# Minibinder variants against a GyrI-like domain-containing protein

The target is a GyrI-like domain-containing protein from a Euryarchaeota archaeon.

Target sequence: MMESGREPSLEVNKMVVDFEVTRTPSYIVASILKIGPYREDNLRSEFGELVSWAKKHRVRTGKWIMYEHDGPNSRRPGNQRRWEACLEIRGKAKAEGRIRIKKLPAQTVAHVVFNPNVVSSRIVYHGLGDWIWWRLKYKDFKRAGPTREVYDGDPWTNTKAWSKADVQVLVEK

Starting binder sequence: DRTRLVILGVRFRTKAGELVEYPPEGRFRLPDDEDDEEALEAVEAAIEAWVEEGMALARALQRLL

Modelled complex:
């Protein structure tokens, strides 16, 4: 097989990331709860439904927020695991079908922002989990709720939004 | 109140052209004091050792795939 002129076939990808505790703003969201196992492009169809709804009703949108309500250590069976697509909105809007309108409160999170195109999500999630465990030992923080991912836009079609994945774990003292 | 890390992974392209991310994975805490040259040199040496071993293992695997 000819390989002349190809880009290097092996590389080391490197990124500097910061794990920290921070306070998030509150959000008003339109949301869809999904029950079932993790699937490739998880919540993509739910966000598609939210986007179509927002367009139909002339609702302005913002952040894309994805919840994993049941982590890998949950005792809930895989087919009963809970995921939630939350699309930030501005202005008033009414629930429709399975779309709910609710407020996500300001909350304290342990989080990291990274680019999944540079380093894998697996490495970052594992690292954040280890950091939370170590931090609980010395600062009395504990995991207090779900993990979520926050994006500035559609992470499937907007490469800038995808490049700034914000992984957040709710914590409290 | 934060911890900075260098996160590393090795990627290679198979003979069929598929891009594969290969473990092992590297996570290295950077010193809090950016002027601590001794601590920074130690981290850089650990990173270099990890890269050397990871590249060698990835090249071996790449020849199989």
């Amino acid at each position: 097989m000819m390989e002349s002129g190809r880009e290097p076939s092996l590389e080391v990808n490197k990124m500097v990331v910061d794990f920290e505790v921070t306070r998030t703003p509150s959000y008003i969201v339109a949301s869809i709860l999904k029950i079932g196992p993790y699937r490739e492009d998880n919540l993509r169809s739910e966000f598609g439904e939210l986007v179509s709804w927002a367009k139909k009703h002339r609702v302005r949108t913002g952040k894309w927020i994805m919840y994993e309500h049941d982590g890998p250590n949950s005792r809930r069976p895989g087919n009963q695991r809970r995921w939630e697509a939350c699309l930030e909105i501005r202005g008033k809007a009414k629930a429709e079908g399975r779309i709910r309108i609710k407020k996500l409160p300001a909350q304290t999170v342990a989080h990291v922002v990274f680019n999944p195109n540079v380093v894998s999500s697996r490495i970052v999630y594992h690292g954040l989990g280890d950091w939370i465990w170590w931090r609980l030992k010395y600062k009395d923080f504990k995991r207090a709720g779900p993990t979520r991912e926050v994006y500035d836009g559609d992470p499937w079609t907007n490469t800038k939004a995808w490049s700034k994945a914000d992984v957040q774990v709710l914590v409290e003292k | 109140d934060r911890t900075r890390l260098v996160i590393l992974g090795v990627r290679f392209r198979t003979k069929a052209g598929e891009l594969v991310e290969y473990p092992p994975e590297g996570r290295f805490r950077l010193p809090d004091d950016e002027d601590d040259e001794e601590a920074l040199e130690a981290v850089e040496a650990a990173i270099e050792a990890w890269v050397e071993e990871g590249m060698a293992l990835a090249r071996a695997l790449q020849r199989l795939l």

All structures and effects on binding described here are computed predictions, and none has been measured in a laboratory.

## The binder's strands and adjoining loops

Trial 1 makes F12Y in the binder's first strand and E21H in its second. The starting design has no reliable placement on the target, so neither old residue has assignable contacts. The variant underperforms in silico. It cannot be placed reliably either, which leaves the loss unexplained.

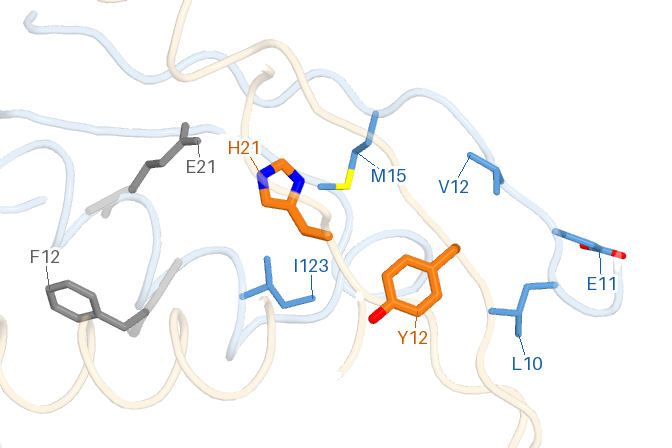
F12Y and E21H near target L10, V12, M15 and I123, with the old binder laid onto the new pose, old side chains in gray, new ones in orange and target residues in blue. In every panel, a dashed line is a polar contact in that particular model; a bond that most other predictions lack is treated as absent in the text.

Trial 2 returns to the start with D1N at the N-terminus and L5Y in the first strand, again with no old contacts to go on. The result is a large predicted gain, and this becomes the best design so far. The binder now has a defined pose: its Y5 forms a backbone hydrogen bond with target V17 and lies against F19, while its N1 only grazes target F19, E20, V21, W131 and K173. An aromatic ring against F19 may help set the register of the paired strands, though this trial does not separate the mutations.

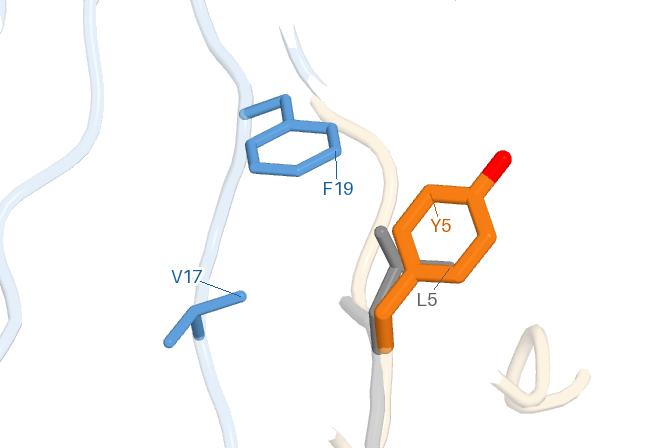
L5Y with target V17 and F19.

Trial 3 makes E25F in a binder loop, where the glutamate rests against I123 on a target helix. The modelled interaction is essentially unchanged. The phenylalanine also meets I123, and binder R11 picks up contact with target N13, but a larger hydrophobic side chain apparently offers little here.

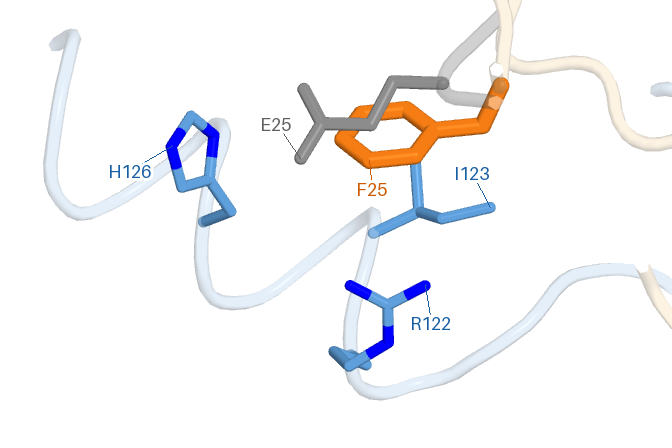
E25F beside target R122, I123 and H126.

Trial 4 replaces the same glutamate, next to target I123, with E25P. The modelled interaction gets much stronger, and the proline is carried forward. It keeps the I123 contact, while binder V6 gains contact with target K14 and binder R13 loses its backbone hydrogen bond to target S9. Since glutamate, phenylalanine and proline all reach I123, the benefit probably comes from proline restricting the shape of the loop.

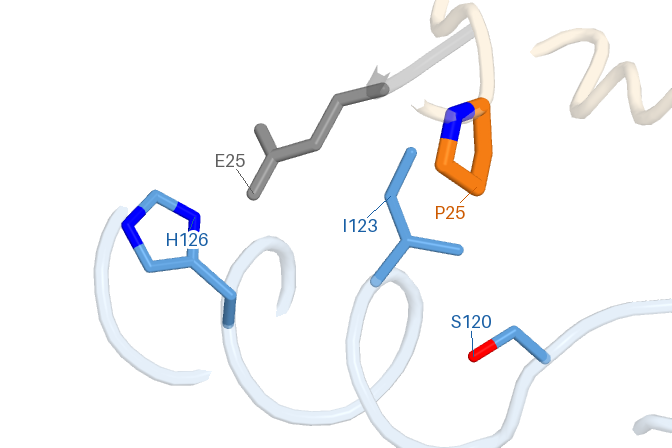
E25P beside target S120, I123 and H126.

## Along the target's N-terminal strand

Trial 5 combines R2E and L8Y. Binder R2 lies against target D18 and E20, forming a salt bridge with D18, and binder L8 rests on target K14. The pair is computed to be strongly unfavorable. The pose becomes uncertain, and repulsion between the new glutamate and the target's acidic residues is a plausible cause, although the tyrosine could also be responsible.

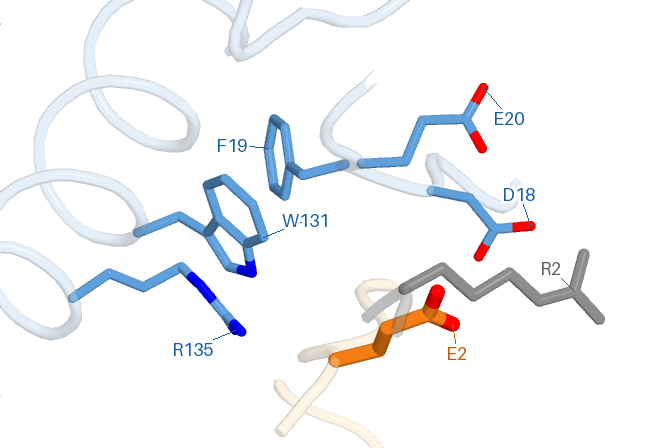
R2E among target D18, F19, E20, W131 and R135.

In trial 6, N1D restores the starting aspartate where the asparagine only brushes target E20, V21 and W131. Predicted binding stays about level, so N1 is retained. The aspartate is just as peripheral, skimming target E20, V21 and R135. This indifference suggests that L5Y supplies most of the gain in trial 2.

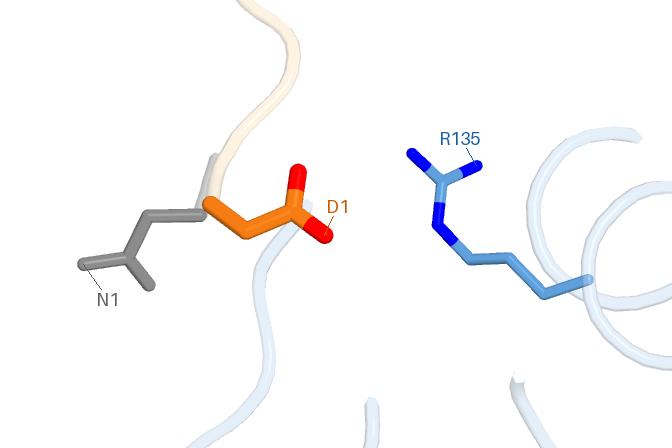
N1D with target R135.

Trial 7 pairs L8K, at the contact with target K14, with Q62Y in the binder's helix, where the glutamine lightly touches target P8, S9 and L10. This variant is expected to be a much weaker binder. It has no dependable pose. A lysine beside K14 may be repelled, but its effect cannot be separated from that of Q62Y.

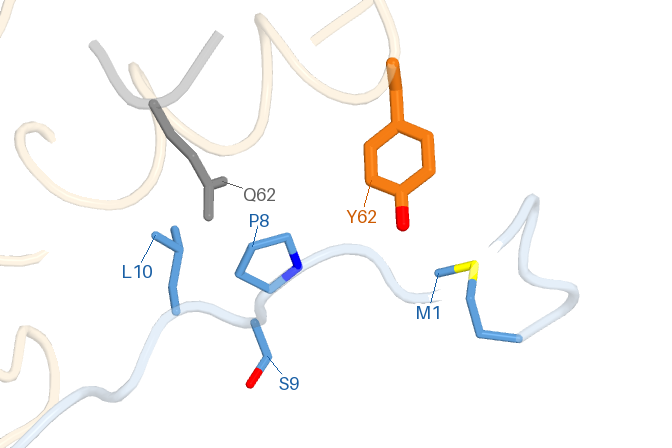
Q62Y near target M1, P8, S9 and L10, with the variant laid onto the earlier design's pose.

Trial 8 makes R2Y and R11L. Binder R2 contacts target D18 and E20, while binder R11 pairs its backbone with target E11 and hydrogen-bonds to the backbones of N117 and V118. A large predicted loss follows, and the binder's position is no longer well defined. Tyrosine cannot replace the salt bridge to D18, and a leucine side chain cannot donate hydrogen bonds, so either mutation may contribute.

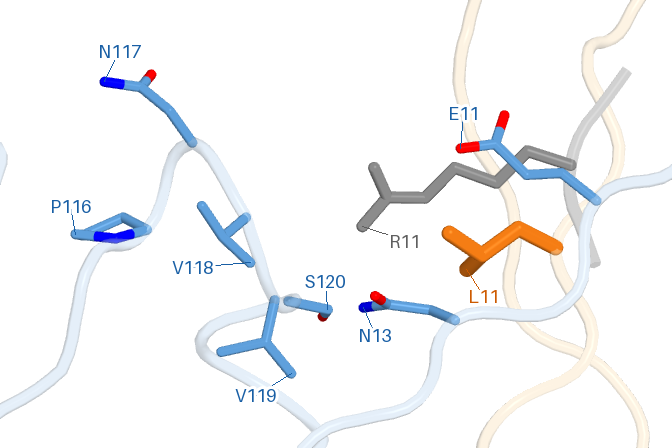
R11L near target E11, N13 and the loop from P116 to S120.

Trial 9 tests L8H alone, replacing the leucine that leans on target K14. It underperforms badly in silico, leaving no trustworthy contacts to inspect. Leucine probably suits the aliphatic stem of the lysine better than a polar ring does. A change at position 8 is thus enough to unsettle the model, and may have contributed in trials 5 and 7.

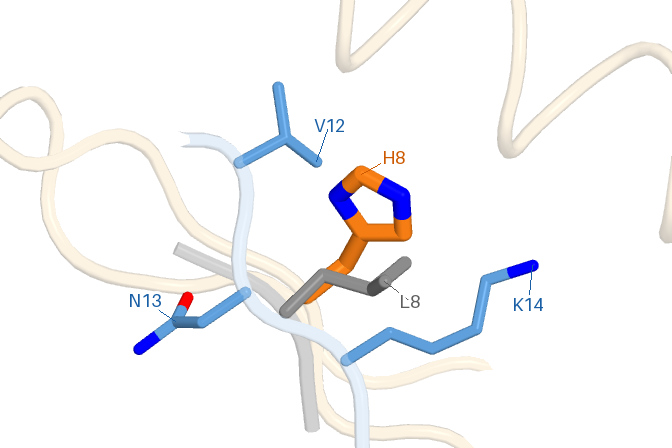
L8H beside target V12, N13 and K14.

Trial 10 makes I7R. The isoleucine pairs its backbone with target M15 and nestles against target V17 and V119. The modelled interaction gets far weaker, and no convincing pose remains. The likely problem is a long, charged side chain in a hydrophobic spot between the target's strand and loop.

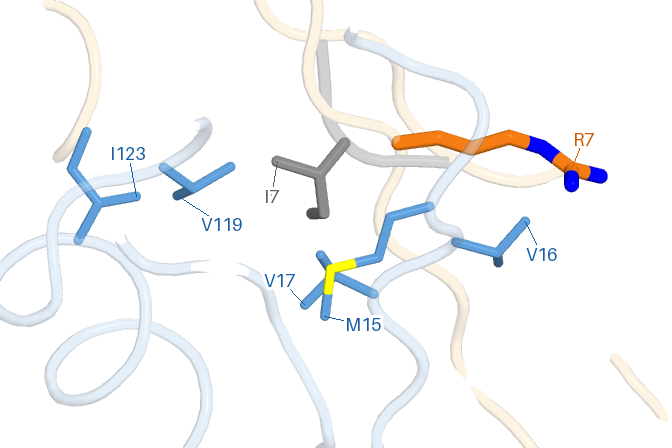
I7R among target M15, V16, V17, V119 and I123.

## Around target residues L10 to K14

Trial 11 combines V10F and A60E. Binder V10 sits against target L10, whereas A60, in the helix, has no consistent target contact. The combination is computed to be unfavorable. The phenylalanine reaches both L10 and V12 on the target, but binder R11 loses its hydrogen bond to the backbone of target V118. The ring may nudge the strand out of position, though an effect of A60E cannot be excluded.

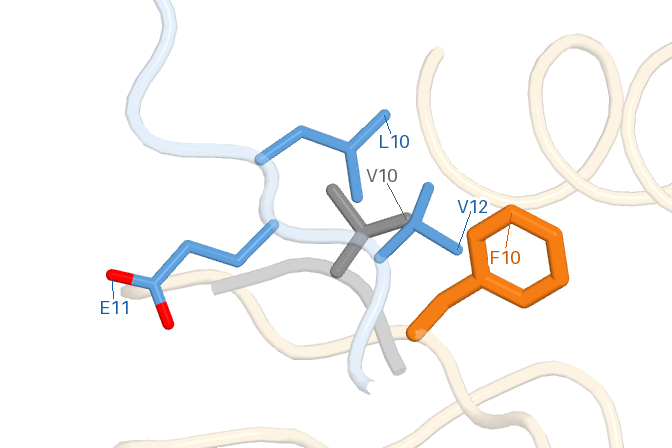
V10F with target L10, E11 and V12.

Trial 12 introduces L8E at the contact with target K14, together with G26P in the third strand, where the glycine just reaches target I123. The predicted loss is large, and the binder cannot be placed with confidence. Any attraction between glutamate and K14 evidently fails to rescue it. Loss of nonpolar packing at position 8 and distortion of a strand by proline are both plausible causes.

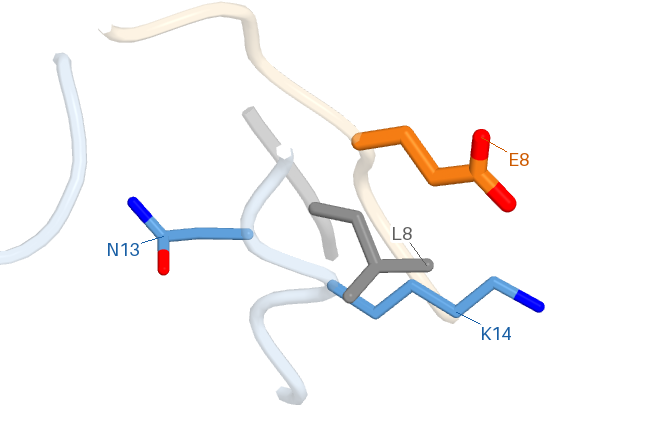
L8E beside target N13 and K14.

Trial 13 makes G9F, at a glycine whose backbone pairs with target N13. The variant is expected to be a weaker binder. The phenylalanine keeps that pairing and adds packing and hydrogen bonding with N13. Binder N1 also pairs with target V21, and binder L8 and V10 reach target V12. However, binder R2 loses its salt bridge to target D18, and binder R11 loses its hydrogen bonds to the backbones of target E11 and N117. Accommodating the ring seems to cost more than the new contacts repay.

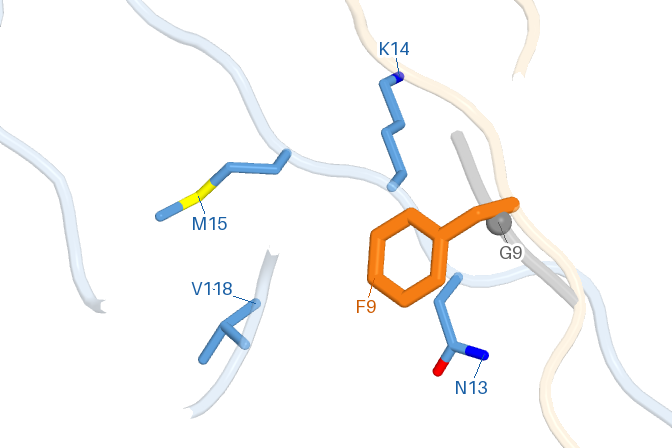
G9F among target N13, K14, M15 and V118.

Trial 14, V10T, puts a hydroxyl in place of a methyl on the valine that touches target L10. The modelled interaction gets weaker. Threonine contacts target V12 instead of L10, and its polarity probably suits this hydrophobic patch less well. Together with trial 11, this suggests a preference for a compact, nonpolar side chain.

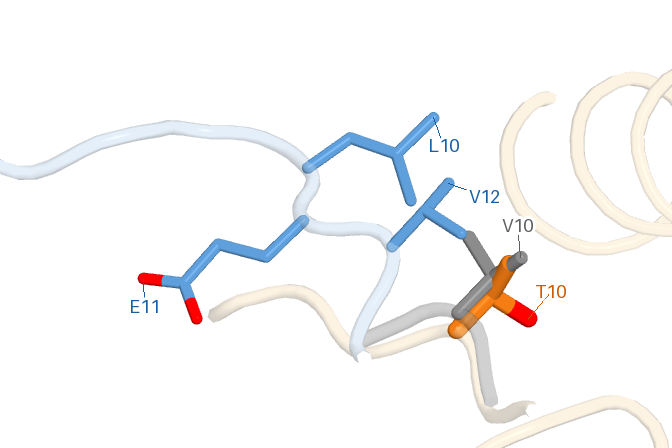
V10T with target L10, E11 and V12.

Trial 15 makes A45E and M55E in the binder's helix. A45 has no persistent contact with the target, while M55 lies against target L10 and V12. The pair is roughly neutral in silico and is not kept. E55 touches the same residues, perhaps using its methylene groups while its charge stays exposed to solvent.

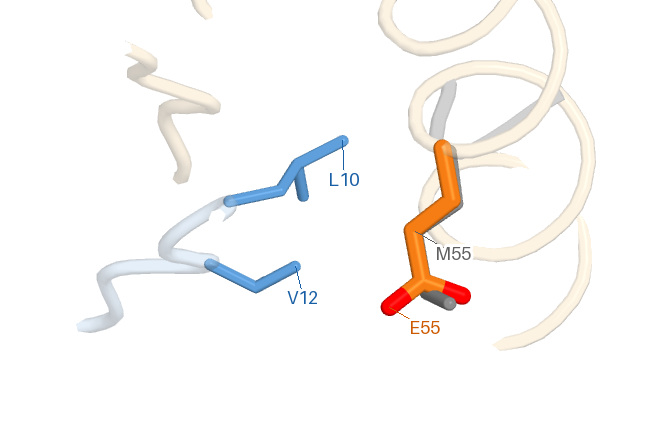
M55E with target L10 and V12.

Trial 16 combines L8V, at the contact with target K14, and G9A, at the backbone pairing with target N13. The variant outperforms the best design so far in silico and takes its place. Both interactions persist, and binder A9 and R11 now rest against target V119. Binder E21 gains hydrogen bonds to the backbone and side chain of target S120, while binder R4 and V6 lose contact with target V16 and K14, respectively. The alanine methyl may fill a space too small for phenylalanine while valine preserves nonpolar packing, but neither mutation is tested alone.

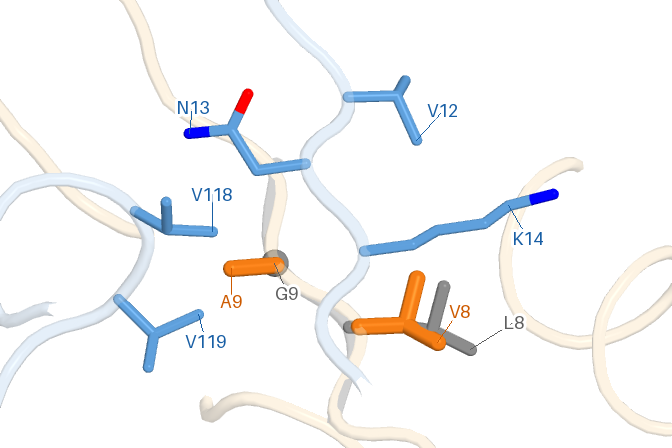
L8V and G9A among target V12, N13, K14, V118 and V119.

Trial 17 makes F12Y by itself on this design, where the phenylalanine leans on target L10. The outcome is a predicted loss. Tyrosine still touches L10, but binder A9 loses contact with target V119 and binder V10 with target L10. Making room for the hydroxyl may shift the neighboring stretch of strand.

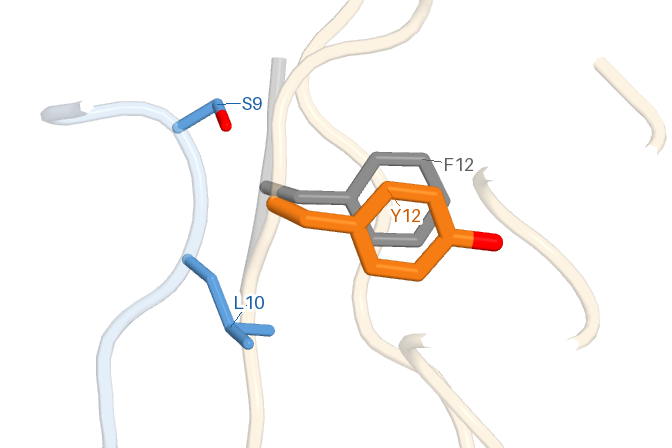
F12Y beside target S9 and L10.

## The interface as a whole

The best design overall comes from trial 16 and carries D1N, L5Y, L8V, G9A and E25P. It has a confidently modelled interface and is expected to be a much stronger binder than the start.

Final binder sequence: NRTRYVIVAVRFRTKAGELVEYPPPGRFRLPDDEDDEEALEAVEAAIEAWVEEGMALARALQRLL

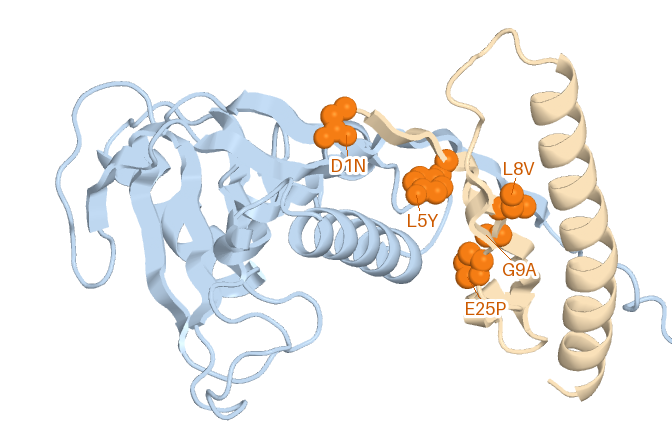
The final complex, with the target in pale blue, the binder in pale orange and side chains that differ from the start as orange spheres.

The predictions favor a binder that pairs a strand with the target's own, with the backbones of binder T3, Y5, I7, A9 and R11 running antiparallel to target F19, V17, M15, N13 and E11. Along it, they favor an aromatic residue at position 5 against target F19 and a hydrophobic one at 7 against V17, V119 and I123. Position 8 does best with leucine or valine against target K14, position 9 with a small residue near V119, and positions 10 and 12 with valine and phenylalanine against L10.

Polar contacts flank this core in the final model, although none is tested in isolation. Binder R2 and R4 meet the acidic patch at target D18, with R4 now forming the salt bridge. Binder T3, R11 and E21 hydrogen-bond to target W131, N117 and S120, respectively, and binder R27 forms a salt bridge with target D130. Proline is favored at binder position 25 beside target I123, and the binder's helix covers target L10 and V12 with some tolerance at position 55.

The predictions argue against arginine at position 7, charged or ring-bearing residues at 8, bulk at 9, and added hydroxyls at 10 or 12. On the less direct evidence of paired mutations, they also discourage a large ring at 10, proline at 26 and removal of the arginines at 2 and 11.